Engineer: The target is lysozyme from Enterobacteriaceae, possibly just one domain: MNAKIRYGLSAAVLALIGAGASAPEILDQFLDEKEGNHTTAYRDGAGIWTICRGATRGDGKPVIPGMKLSKEKCDRVNAIERDKALAWVEKNIRVPLTEPQKAGIASFLSVQHWPR

The starting design is a 67-residue minibinder: MTEIKAFDGSKGILKVLQIFPLGNGKFEFIIKRIDLKTGKEEILESVTVDKSEVLDTLIDFVEKYFN

Predicted complex (target, then binder):
């Protein structure tokens, strides 16, 4: 049995890793699977107002109930948040990392809403 | 539980950092080494830390085990 499958990586994420995808590409796929992408504000599992792929700010302002963004605005919001998480990894981790490692560490930051 | 994975394909080894929120403001970090051919698992280190120490602990474990 392949231990990679046993430890919960989706076929899509594994395909990206096997194709040599960049950290942003791997992270996008993982976060899309984990968080979805919602154009209308919603409460996350901790009761926090979020939008798009789990962002707490959209279009330059805090998310409020009833807030809506176009898919195009969510794509921009999602890219900004993804890049912030990856930038944190590059700033704070001083050893060489592979692209999947960068994506994995950045995914923890995104899922847990850690201040960056 | 969150898992951060490092794969060394040339050696058939997978390192997995698992981070468990314990529900009392504490987080358990477990770093494992898995031999992908045999499925054997070995815990390399385990610590429990307060929420305020999570990011520093993450940095320390990654730098110690994923280089």
């Amino acid at each position: 049995m392949n231990a990679k499958i046993r430890y919960g990586l989706s076929a899509a994420v594994l395909a990206l890793i096997g194709a040599g995808a960049s950290a942003p590409e791997i992270l996008d796929q993982f976060l899309d699977e984990k968080e979805g992408n919602h154009t209308t504000a919603y409460r996350d599992g901790a009761g926090i107002w979020t939008i798009c792929r789990g962002a707490t700010r959209g279009d330059g302002k805090p998310v409020i109930p009833g807030m809506k963004l176009s898919k195009e605005k969510c794509d921009r919001v999602n890219a900004i948040e993804r890049d912030k998480a990856l930038a944190w990894v590059e700033k704070n981790i001083r050893v060489p990392l592979t692209e999947p490692q960068k994506a994995g560490i950045a995914s923890f930051l995104s899922v847990q809403h850690w201040p960056r | 539980m969150t898992e951060i994975k490092a794969f060394d394909g040339s050696k058939g080894i997978l390192k997995v950092l698992q981070i468990f929120p314990l529900g009392n403001g504490k987080f358990e970090f477990i770093i494992k080494r898995i031999d992908l051919k045999t499925g054997k698992e070995e815990i390399l280190e385990s610590v429990t830390v307060d929420k305020s120490e999570v990011l520093d602990t993450l940095i320390d474990f990654v730098e110690k085990y994923f280089n």

What does the site look like?

Analyst: It is largely hydrophobic. The binder's helix lies against target W88, I93, I105, F108 and W114, with binder E63 forming a salt bridge to target R94. The binder's first strand reaches target Y7, L9, G104 and F108. All structures and binding effects here are computed, so they are plausible guesses rather than measurements. Each step edits the template, meaning the best design so far.

Engineer: How would you characterise the impact of D8N and F27W on the bound state?

Analyst: It is predicted to be stabilised, and both edits enter the template. Binder F27 touches only target W114, whereas the larger tryptophan also reaches F108 and Q112. Binder N8 grazes target Q101, where aspartate has no lasting contact. Broader aromatic packing plausibly helps, though neither edit is tested alone.

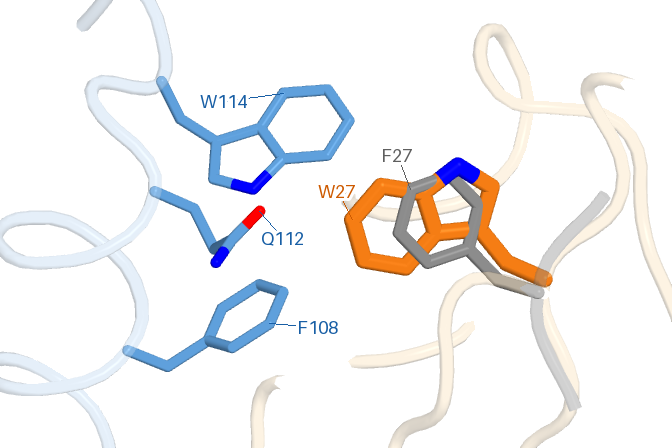
F27W beside target F108, Q112 and W114, with the old side chain gray, the new one orange and target residues blue. Only one of the repeated predictions is pictured each time, with dashes for its possible hydrogen bonds; the discussion ignores those that don't recur across predictions.

Engineer: Do I4V and L55P make this a better or a worse binder?

Analyst: A worse one, as modelled. Binder residue 4 trades target G104 and F108 for I105, residue 55 loses target W88, and the salt bridge to target R94 disappears. Proline lacks a backbone amide hydrogen, so it may also unsettle the binder's helix.

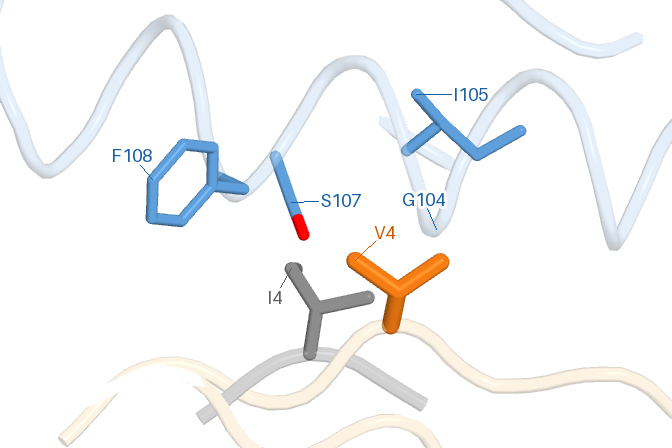
I4V near target G104, I105 and F108.

Engineer: So if I introduce K32Y and N67W, does binding go down?

Analyst: Yes, predicted binding drops sharply. The binder's last residue gains packing against target V95 and P96, while residue 32 grazes target I5 instead of Y7. The pose shifts, and other contacts with target Y7 and Q112 are lost. Perhaps the added bulk fits only by displacing the binder.

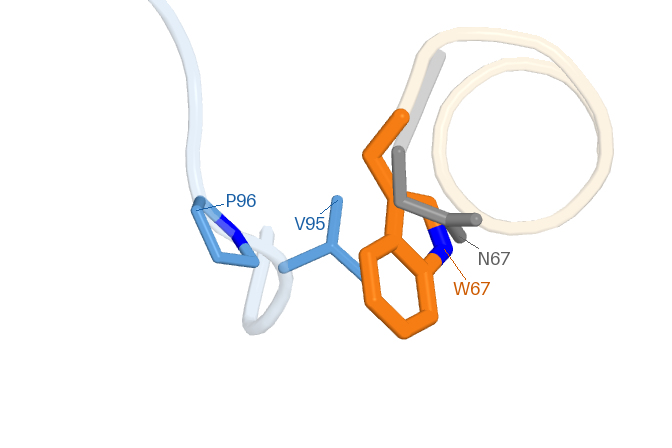
N67W beside target V95 and P96.

Engineer: What do I59T and F66N do to the bound state?

Analyst: They destabilise it in the prediction. On the binder's helix, T59 keeps target W88 and I93 but loses N92. In the end loop, N66 replaces packing against target Q101 with hydrogen bonds to Q101 and the P96 backbone. Those bonds may not repay the loss of two hydrophobic side chains.

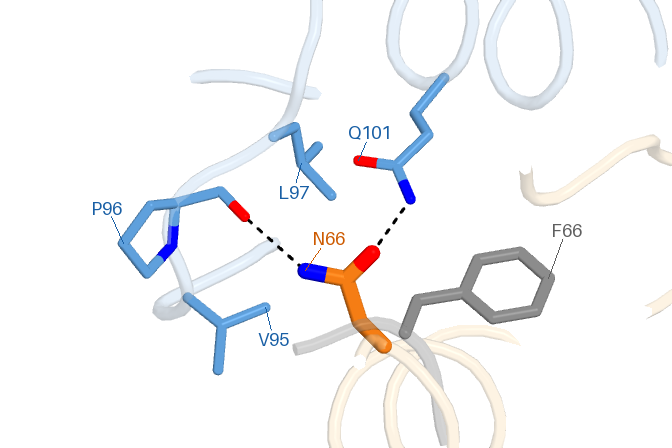
F66N with target V95, P96, L97 and Q101.

Engineer: Is the binder better or worse with T2I and E28R?

Analyst: It is expected to be worse. Binder I2 still lies against target F108 and Q112, but lacks threonine's hydroxyl and the hydrogen bond to Q112. Binder residue 28 has no persistent target contact either way, so any effect there is probably indirect.

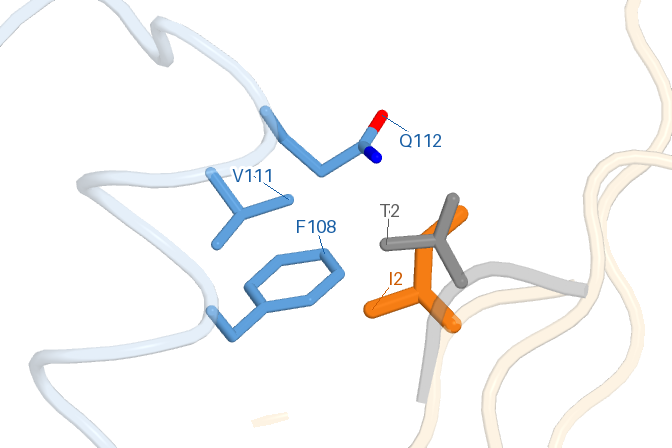
T2I near target F108, V111 and Q112.

Engineer: If I introduce E41L and F66D, does binding fall?

Analyst: Yes, computed binding falls steeply, and no reliable placement emerges from which to read new contacts. Leucine cannot reproduce binder E41's salt bridge to target R6 or its hydrogen bond to Y7. Aspartate puts a charge where binder F66 rests against target Q101. Either could be costly.

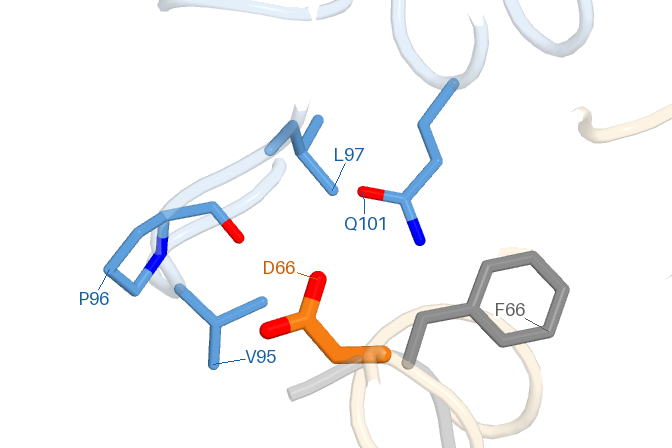
F66D with target V95, P96, L97 and Q101.

Engineer: How do I4L and V16F affect the bound state?

Analyst: The modelled bound state is destabilised. Binder L4 keeps target G104 but exchanges F108 for I105. On the binder's second strand, F16 meets target Y7 as valine does, adding bulk without a new partner. Shape may matter here as well as hydrophobicity.

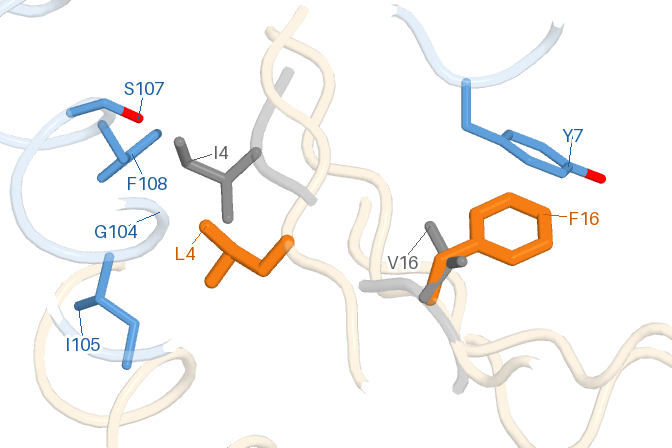
I4L and V16F with target Y7, G104, I105 and F108.

Engineer: Would A6F and K51S give a better or a worse binder?

Analyst: Neither; predicted binding stays comparable, and the template is unchanged. Binder A6 only brushes target Q101, while phenylalanine settles against Q101 and I105. Shortening binder K51 gives up most of its contact with target W114. A gain and a loss may cancel.

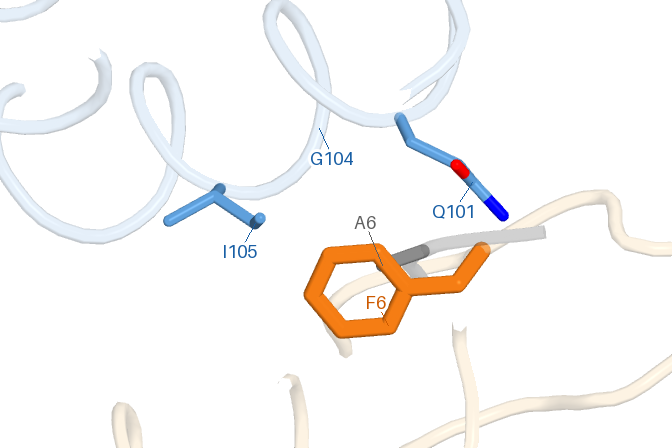
A6F beside target Q101, G104 and I105.

Engineer: So with I4Y and E63K, does binding go down?

Analyst: Yes, it is predicted to drop. Binder Y4 leaves target G104 and reaches V111 and Q112, while binder T2 loses its contacts. Binder K63 keeps target V95 but loses the salt bridge and backbone hydrogen bond to R94. A positive charge probably suits that arginine's neighbourhood poorly, though the tyrosine may also contribute.

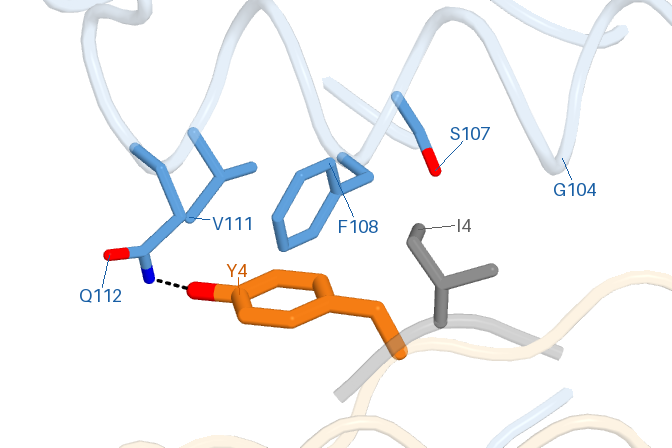
I4Y among target G104, F108, V111 and Q112.

Engineer: What is the impact of T2I and I34L on the bound state?

Analyst: It is computed to be less stable. Binder residue 2 again loses its hydrogen bond to target Q112, and binder residues 34 and 16 both come away from target Y7. Two setbacks sharing T2I cast suspicion on it without isolating it.

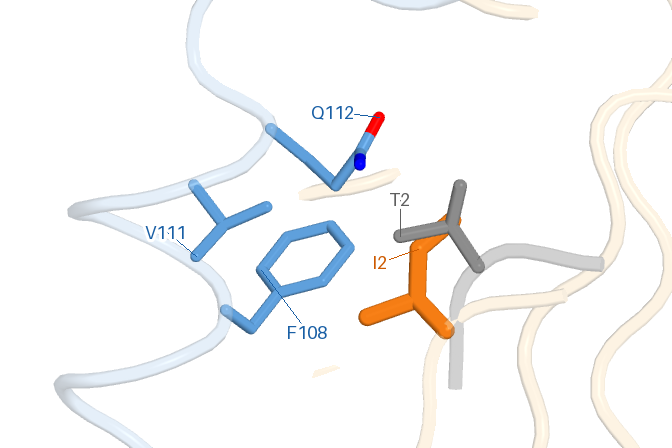
T2I alongside target F108, V111 and Q112.

Engineer: Do I4Y and E63D turn this into a better or a worse binder?

Analyst: A worse binder, by prediction. Binder D63 keeps the salt bridge to target R94 but loses the hydrogen bond to its backbone. Binder Y4 retains target F108 and again loses G104. Isoleucine may fit better over the shallow surface that glycine leaves.

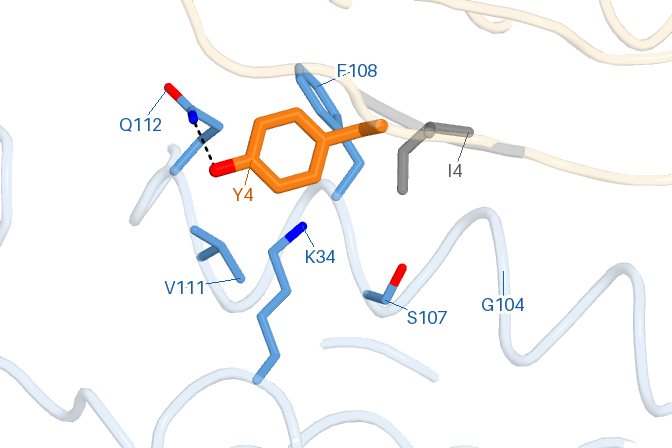
I4Y with target G104, S107, F108 and Q112.

Engineer: If I introduce T2K and K5R, does binding weaken?

Analyst: Yes, modelled binding weakens. Binder K2 loses threonine's contacts with target F108 and Q112. Binder R5 still packs against target Y7 and adds a hydrogen bond to its backbone, but sits near target K34. Lost packing and repulsion between like charges are both plausible causes.

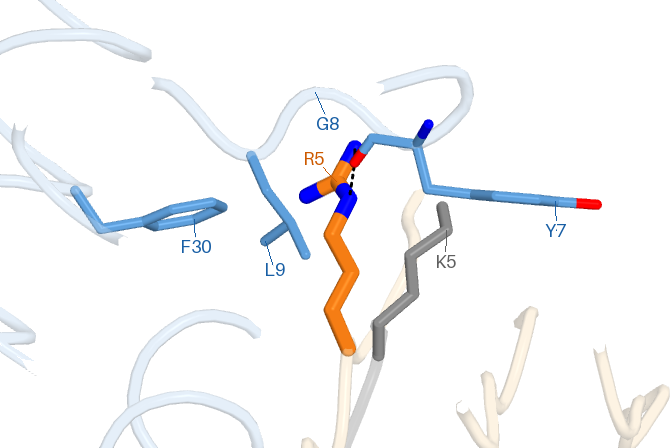
K5R near target Y7, G8, L9 and F30.

Engineer: How would you characterise the bound state with K51I and E63W?

Analyst: It is predicted to be strongly destabilised. In the template, binder K51 lies against target W114 and binder E63 pairs with target R94. Tryptophan cannot supply that charge pairing, but the edited complex is too uncertain for its contacts to explain the result.

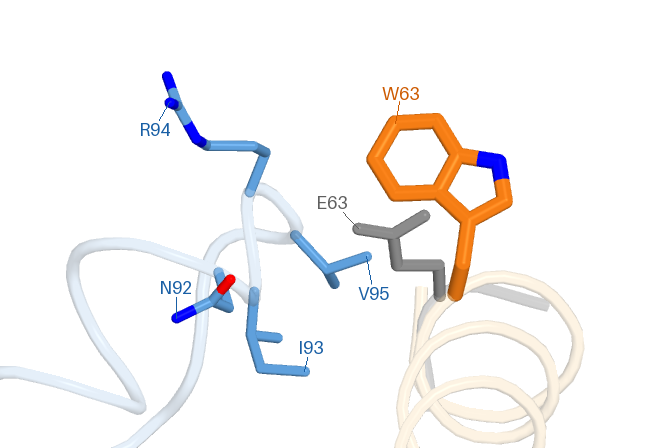
E63W with target N92, I93, R94 and V95.

Engineer: Is it a better or a worse binder with K32R and E63D?

Analyst: Neither; it is expected to bind comparably, so the template stays. Binder R32 loses a faint contact with target Y7, and binder D63 only skims target R94 and V95. The salt bridge therefore looks dispensable here, perhaps offset by a new backbone hydrogen bond between binder K5 and target Q101. This also makes I4Y the likelier liability in its earlier pairing with E63D.

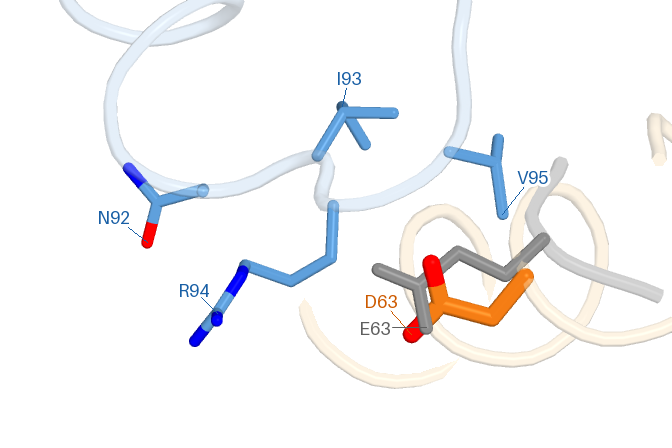
E63D beside target N92, I93, R94 and V95.

Engineer: So if I introduce L55F and F66M, does binding go down?

Analyst: Yes, it drops in the prediction. Binder F55 keeps target W88 and W114 and adds L109 and R116, but binder W27 loses target F108. Binder M66 replaces ring packing against target Q101 with a backbone hydrogen bond. The larger residue 55 may disturb its neighbours, although the edits cannot be separated.

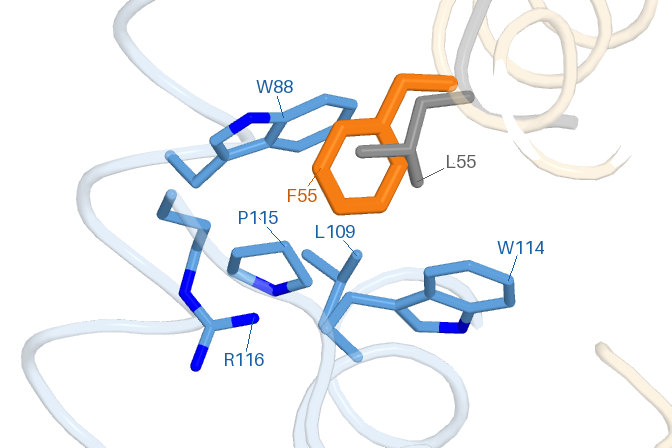
L55F among target W88, L109, W114 and R116.

Engineer: What happens to the bound state with F7D and P21D?

Analyst: It is predicted to be greatly stabilised, and both edits join the template. Binder residue 7 gives up target L9 and just grazes Q101, while residue 21 has no lasting target contact before or after. Elsewhere, binder A6 gains a backbone hydrogen bond to target Q101, and binder F66 gains target L97 and I105. Some packing against target Y7 and the hydrogen bond to Q112 disappear. The edited residues' own contacts do not explain the gain; the binder may be settling differently.

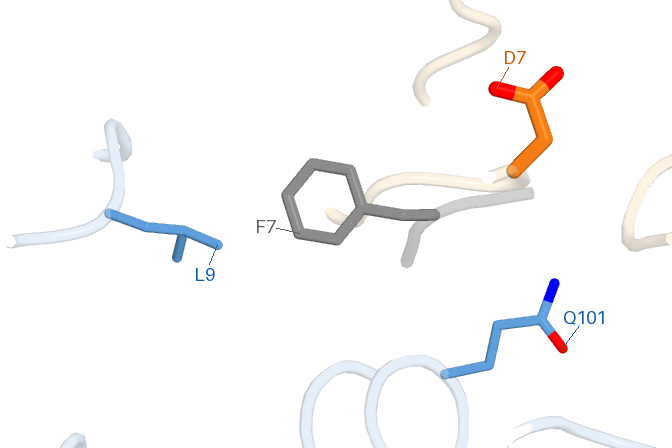
F7D near target L9 and Q101.

Engineer: Which design is best overall?

Analyst: The one carrying F7D, D8N, P21D and F27W: MTEIKADNGSKGILKVLQIFDLGNGKWEFIIKRIDLKTGKEEILESVTVDKSEVLDTLIDFVEKYFN

It is predicted to bind far better than the start, with a confidently modelled interface.

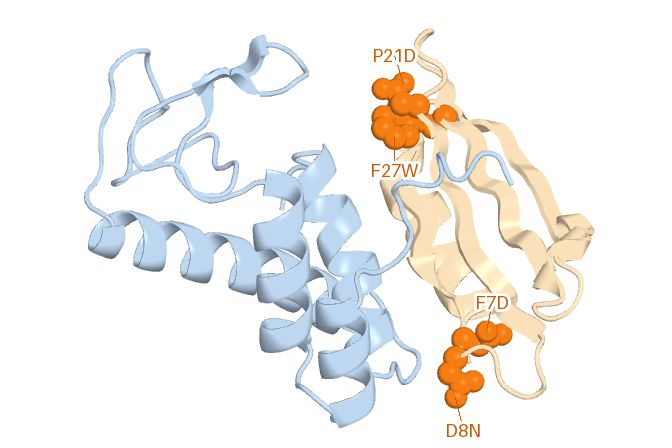
The whole final complex, with the target pale blue, the binder pale orange and side chains that differ from the start as orange spheres.

Engineer: What does this target want from a binder?

Analyst: The predictions favour closely fitted hydrophobic packing. The binder's helix supplies aliphatic V54, L55, L58, I59 and V62 across target W88, I93, I105, F108 and W114. Binder W27 spans target F108, Q112 and W114, and binder F66 covers target L97, Q101 and I105, so aromatic rings appear to suit both positions. Isoleucine is favoured at binder position 4, over target G104, as is threonine at 2. An acidic residue suits position 63, near target R94. Aspartates at binder positions 7 and 21 are favoured as a pair, despite little direct contact.

The predictions disfavour designs that replace binder T2, I4 or F66, put proline or phenylalanine at 55, or put lysine or tryptophan at 63. Every step pairs two edits, so these individual preferences remain inferences. Extra bulk calls for caution, because new contacts often come with losses elsewhere in the interface.